Researcher: How does a nanobody grip a helical surface where greasy side chains lie beside acids and arginines? That is the problem posed by this ATP-binding protein from Nocardia.

The target: MSEWISRPATETRVVGVRVPADLSQLTMLRALAETVSLIAEFAVDEVTDIRVALDEVATALIVAALPDGAVECEFEFDERGIKVRAESVVTVPDALDEHGFAWQVLATITEDLAAQRKPFDSDLGGYPISVEFSQLRTGSGPR

The starting nanobody: QVQLQESGGGLVQAGGSLRLSCAASGNPFYTLLVGWYRQAPGKEREFVAAILYSGGAFYADSVKGRFTISRDNAKNTVYLQMNSLKPEDTAVYYCASGANLYWGQGTQVTVSS

Predicted starting complex, target first:
Amino acid sequence: MSEWISRPATETRVVGVRVPADLSQLTMLRALAETVSLIAEFAVDEVTDIRVALDEVATALIVAALPDGAVECEFEFDERGIKVRAESVVTVPDALDEHGFAWQVLATITEDLAAQRKPFDSDLGGYPISVEFSQLRTGSGPR
Amino acid sequence: QVQLQESGGGLVQAGGSLRLSCAASGNPFYTLLVGWYRQAPGKEREFVAAILYSGGAFYADSVKGRFTISRDNAKNTVYLQMNSLKPEDTAVYYCASGANLYWGQGTQVTVSS
Repeated sequence: MSEWISRPATETRVVGVRVPADLSQLTMLRALAETVSLIAEFAVDEVTDIRVALDEVATALIVAALPDGAVECEFEFDERGIKVRAESVVTVPDALDEHGFAWQVLATITEDLAAQRKPFDSDLGGYPISVEFSQLRTGSGPR
Repeated sequence: QVQLQESGGGLVQAGGSLRLSCAASGNPFYTLLVGWYRQAPGKEREFVAAILYSGGAFYADSVKGRFTISRDNAKNTVYLQMNSLKPEDTAVYYCASGANLYWGQGTQVTVSS
């Protein structure tokens, strides 16, 4: 269960972007992640961790995406933290190696890192995949 | 894109030390997380160590306490200091980045007994 959604007294904001699955689009995704993290008042180290996690996830999805495919990223945030979700349709069922050490590093620097994989979808021509992670903001209270 | 070039490998006696370098050229965006991997003959490639742009370091259990990863962001270079080397450390060592999209050509490390 997500304790994030059940918490009272904070206004949750959602922003998202859908870009072509092209490595050149990582600049847009980075800029959005950094902007959202700064608006949410994350510390510099936390912004860096969020950016690393997004860069690794988005790169893996872009490389595995269908020809002419897209990657969609959604950022849900409030004063307590941020939840990031990245989605695409990929060409192979085992895209994004959850047993690799990069995944283990990401799991260490983020919270609730997970991937959801669907079987081949003949209408889409590939395997839908969704990856999400969150980060709680340290020092979010008044000083 | 980024190009990665390893250097510093060689032949060393057991108990000795070597320092490997991974020099990156191109877009530094692809060096936010850099990893070292190794592959011994007839074995699968295995993780050795990784470092974040901020300096956070991660190690395989087999090398903890003996290897130290570091980086100089001004030079866009990642280092692997390998101390107390054992014959079991003999392998080709590779650096990788960008969700393992980019790999170097590898540098041979041979530890003789």

Modeller: Every structure and binding outcome here is computed rather than measured. Numbering runs sequentially along each chain, without an antibody scheme. Initially, binder Leu32, Leu33, Phe47, Leu52 and Phe58 cover a patch including target Val52, Phe101, Val105 and Ile109. Binder Phe29 and Tyr30 touch target Leu26, while CDR3 meets target Glu56, Thr59 and Val63.

Researcher: What does L52K, in CDR2, do?

Modeller: It makes a far poorer predicted binder than the start. Binder Leu52 rests against target Val52 and Ile109, whereas the mutant cannot be placed reliably. Burying a charge among those hydrocarbons is probably too costly.

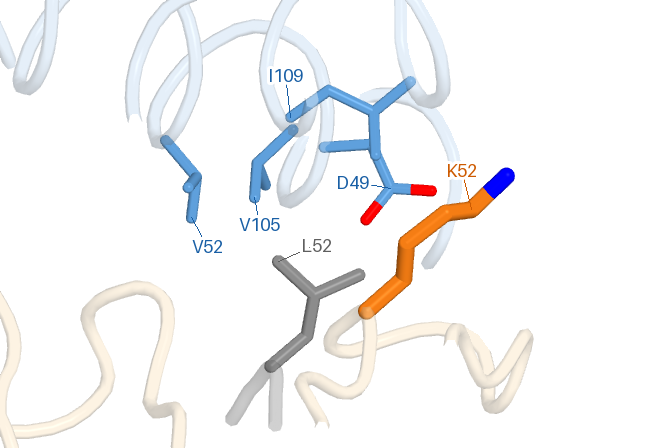
L52K, with the old side chain gray, the new one orange, and target Val52, Val105 and Ile109 blue. Each close-up shows one of several predicted models, with close polar atoms joined by dashes; the description keeps to bonds found in a majority of the models.

Researcher: And F58L+G98I, in CDR2 and CDR3?

Modeller: The calculation disfavors it. Binder Phe58 lies against target Phe101, Val105 and Thr108, while binder Gly98 only grazes target Glu56 and Thr59. No dependable arrangement emerges for the mutant, so either the lost ring or the branched isoleucine could be responsible.

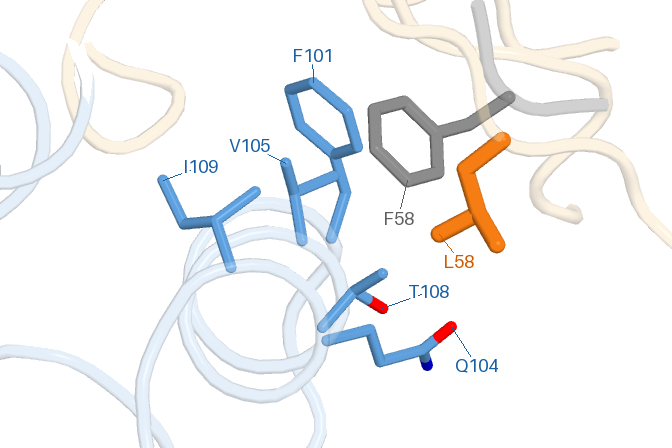
F58L beside target Phe101, Val105 and Thr108.

Researcher: What about Y53E, in CDR2?

Modeller: It is expected to enhance affinity and becomes the running best. Binder Tyr53 has no lasting partner, but glutamate forms a salt bridge with target Arg51. That pairing of opposite charges likely explains the gain.

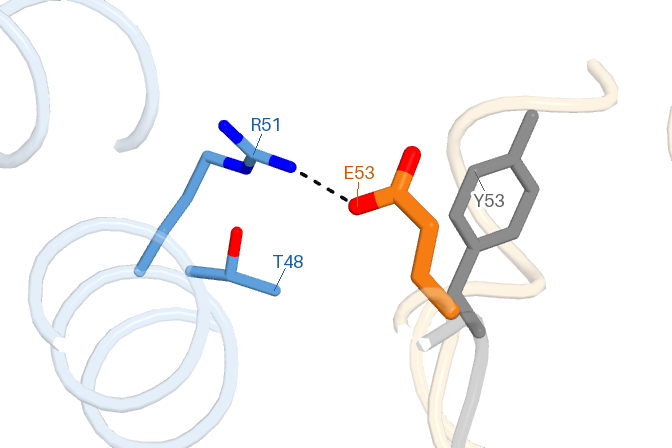
Y53E with target Thr48 and Arg51.

Researcher: How does F29Y+Y30D, in CDR1, fare on top of that?

Modeller: It is a better predicted binder, and both substitutions carry forward. Binder Phe29 by now only brushes target Arg30, whereas Tyr29 leans on it and makes a backbone hydrogen bond. Binder position 30 trades packing against target Leu26 for a salt bridge to Arg30, and binder Ala99 loses touch with target Ala60. Engaging the arginine plausibly helps, though neither substitution can be credited alone.

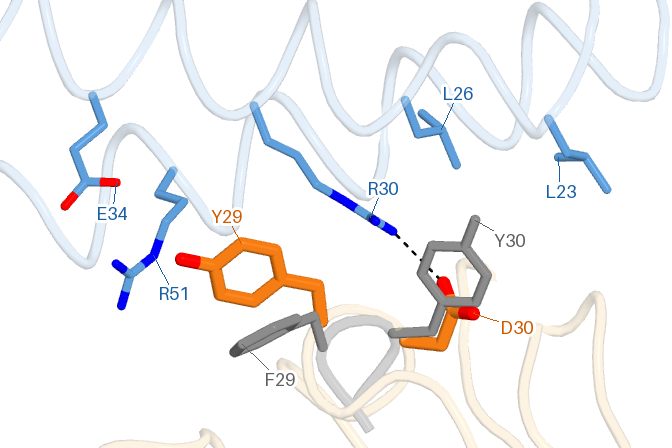
F29Y+Y30D near target Leu26, Arg30 and Arg51.

Researcher: What happens with Y29E+E53Y?

Modeller: Predicted affinity is about level, so the running best stands. Restoring binder Tyr53 removes the bridge to target Arg51, but binder Glu29 forms its own while keeping the packing and backbone bond with target Arg30. One acid apparently stands in for the other.

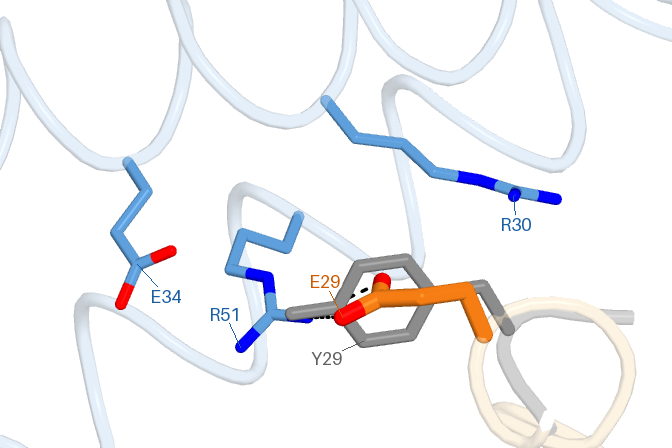
Y29E with target Arg30, Glu34 and Arg51.

Researcher: And D30N+E53Y?

Modeller: That pair is expected to reduce affinity. Binder Asn30 offers target Arg30 a hydrogen bond in place of a salt bridge, and the bridge to target Arg51 goes unreplaced. Binder Leu33 gains target Val52, but binder Leu32 leaves target Asp55, and binder Ala99 loses its backbone bond to target Glu56. Removing both acids is the likely cost.

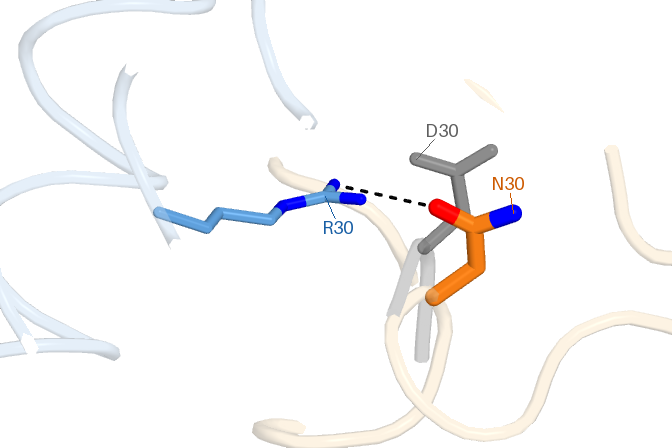
D30N beside target Arg30.

Researcher: What of Y59S+L101M, in CDR2 and CDR3?

Modeller: This mutant is a poorer predicted binder. Binder Leu101 touches target Leu23 and Val63, while methionine keeps only Leu23, perhaps fitting less snugly than branched leucine. Binder position 59 makes no persistent contact either way, although an indirect effect remains possible.

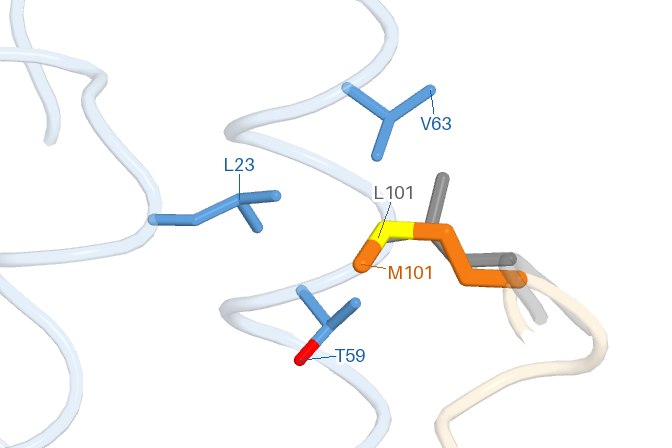
L101M among target Leu23, Thr59 and Val63.

Researcher: How does Y29D+E53Y compare?

Modeller: The calculation shows no clear preference, leaving the running best in place. Binder Asp29 takes over Glu53's bridge to target Arg51 and still touches target Arg30, though without the backbone bond. Binder Leu32 slips off target Asp55. Again, Arg51 seems to accept an acid from either loop.

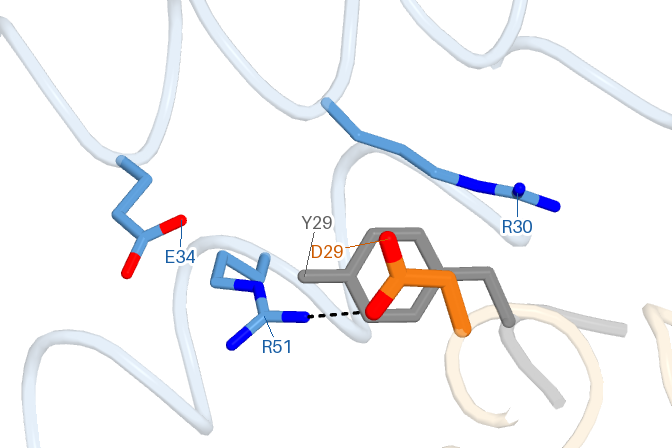
Y29D with target Arg30, Glu34 and Arg51.

Researcher: And D30L+A99I, in CDR1 and CDR3?

Modeller: It is disfavored by the calculation. Binder position 30 gives up its bridge to target Arg30 for contact with Leu23 and Thr59. Binder position 99 leaves target Glu56 and Thr59, backbone bond included, for Trp103 and Leu106. The nanobody shifts, gaining some contacts but pulling its Leu32 and Leu52 off target Val52. The added greasy bulk may encourage a less suitable placement.

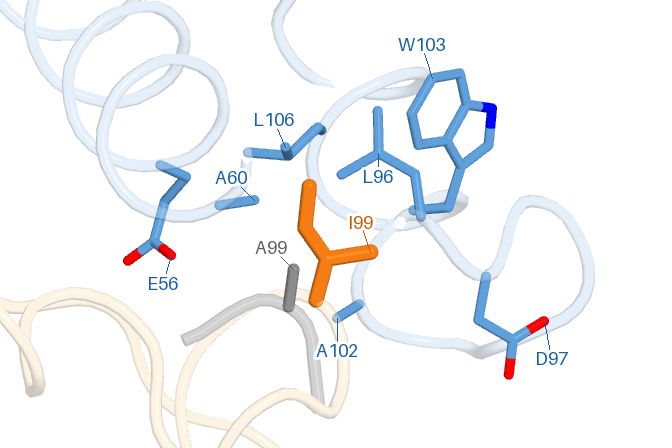
A99I, with the old binder laid onto the new pose, near target Glu56, Trp103 and Leu106.

Researcher: What does Y29S+L52F give?

Modeller: A much poorer predicted binder. Binder Tyr29 engages target Arg30 and binder Leu52 touches target Val52, but the mutant's placement is too uncertain to describe. Phenylalanine may crowd that spot, though shrinking the tyrosine could also matter.

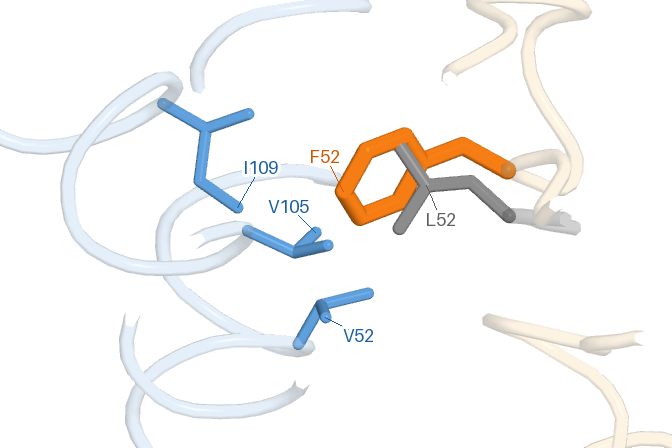
L52F beside target Val52, Val105 and Ile109.

Researcher: What about G98L?

Modeller: The calculation favors it, and it joins the running best. Where glycine hardly reaches the surface, binder Leu98 settles against target Asp55 and Thr59. Filling that space apparently outweighs losing binder Leu32's contact with Asp55 and binder Glu53's bridge to target Arg51.

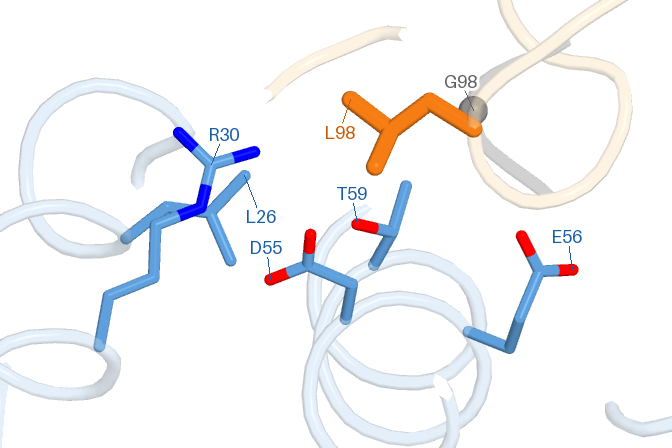
G98L with target Asp55, Glu56 and Thr59.

Researcher: And L33K+F58V, in CDR1 and CDR2?

Modeller: Expect a sharp reduction in predicted affinity. Binder Leu33 contacts target Val52, Glu56 and Val105, and binder Phe58 covers target Phe101, Val105 and Thr108. The mutant finds no convincing fit. Lysine may bury its charge despite the nearby glutamate, and valine may cover too little, but their effects cannot be separated.

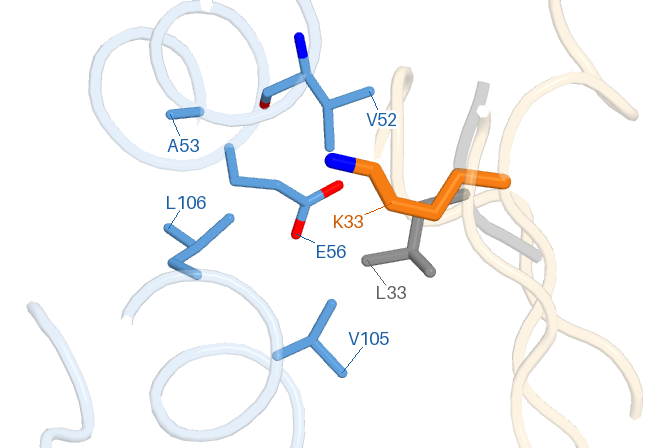
L33K, laid onto the earlier design's pose, near target Val52, Glu56 and Val105.

Researcher: How about Y29N+L33W?

Modeller: It is strongly disfavored by the calculation. Binder Asn29 retains the backbone bond to target Arg30 but loses tyrosine's packing against Arg30 and Arg51. Binder Trp33 keeps target Val105 and reaches Phe101 and Ala102, abandoning Val52 and Glu56. The large ring may not fit where leucine sits, although either substitution could contribute.

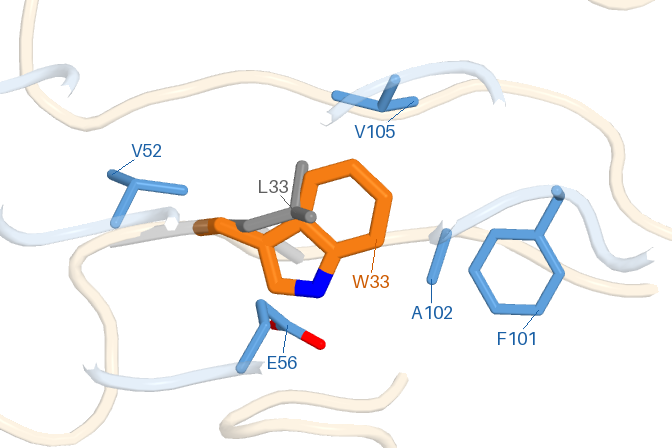
L33W among target Val52, Glu56, Phe101, Ala102 and Val105.

Researcher: What does L52I do?

Modeller: Expected affinity is essentially unchanged, so leucine stays. Both isomers touch target Val52, suggesting that an aliphatic side chain of this size suffices. Binder Glu53 regains its bridge to target Arg51, without evident net benefit.

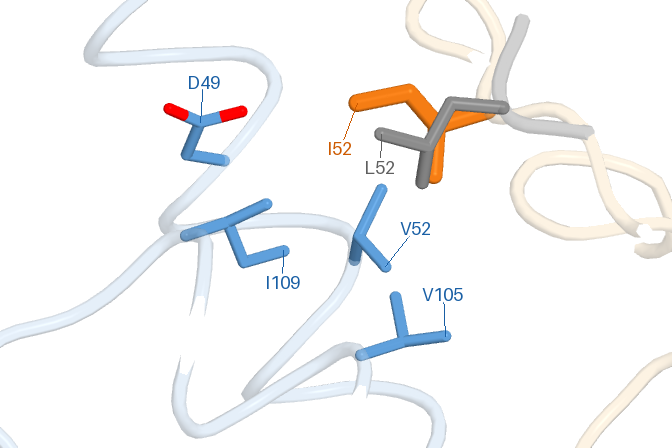
L52I beside target Val52, Val105 and Ile109.

Researcher: And Y29H+L98K?

Modeller: This is a better predicted binder, and both substitutions are kept. Binder Lys98 still touches target Thr59 and now forms a salt bridge with Asp55, though it approaches the like charge of Arg30. Binder His29 retains only the packing against Arg30, and binder Asp30 loses its bridge. Binder Glu53 pairs with target Arg51 again, binder Leu32 moves from Arg51 to Asp55, and binder Leu101 recovers target Val63. The new charge pair may outweigh the repulsion, but neither substitution is isolated.

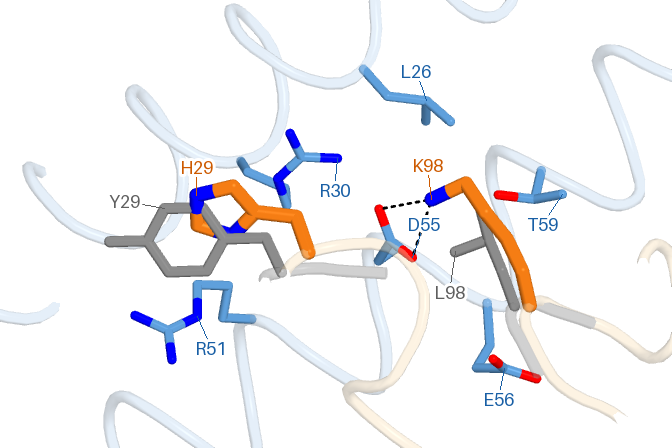
Y29H+L98K with target Arg30, Arg51, Asp55 and Thr59.

Researcher: What about A99P, in CDR3?

Modeller: It is expected to reduce affinity greatly, so alanine stays. Binder Ala99 nestles against target Glu56 and Thr59 and makes a backbone hydrogen bond to Glu56, whereas the mutant has no trustworthy placement. Proline lacks a backbone amide hydrogen and restricts the chain's shape, so it may break that bond or distort the loop.

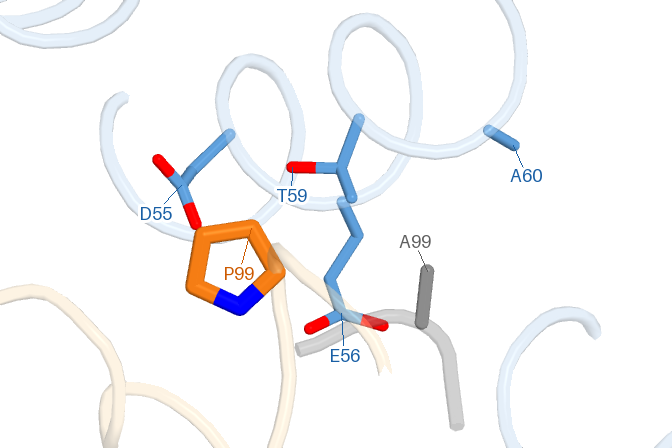
A99P, laid onto the earlier design's pose, near target Asp55, Glu56, Thr59 and Ala60.

Researcher: Which design is best overall?

Modeller: The one carrying F29H+Y30D+Y53E+G98K. It is a far better predicted binder than the start, with a confidently modelled interface.

Its sequence: QVQLQESGGGLVQAGGSLRLSCAASGNPHDTLLVGWYRQAPGKEREFVAAILESGGAFYADSVKGRFTISRDNAKNTVYLQMNSLKPEDTAVYYCASKANLYWGQGTQVTVSS

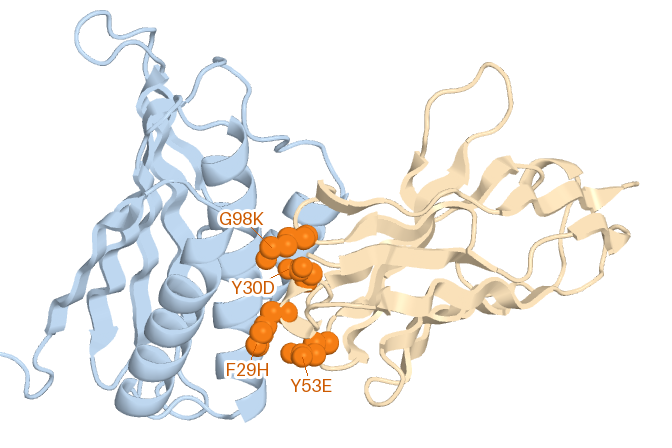
The whole final complex, target pale blue and binder pale orange, with side chains that differ from the start as orange spheres.

Researcher: So what does this target want from a binder?

Modeller: The predictions favor a hydrophobic core with matched charges around it. Binder Leu32, Leu33 and leucine or isoleucine at 52, along with Phe47 and Phe58, cover the patch around target Val52, Phe101 and Val105. Binder Leu101 spans target Leu23 and Val63, while the binder's small Ala99 makes a backbone bond to target Glu56.

Around that core, they favor an acid at binder 53 or 29 for target Arg51, packing from binder 29 against target Arg30, and a long side chain at binder 98 reaching target Asp55 and Thr59, with lysine faring best alongside binder His29. They disfavor lysine at binder 52 and proline at 99. With less certainty, since the substitutions come in pairs, they also argue against charge at 33, large rings at 33 or 52, shrinking Phe58, methionine at 101, greasy bulk at 30 and 99, and removing the acids at 30 and 53 together.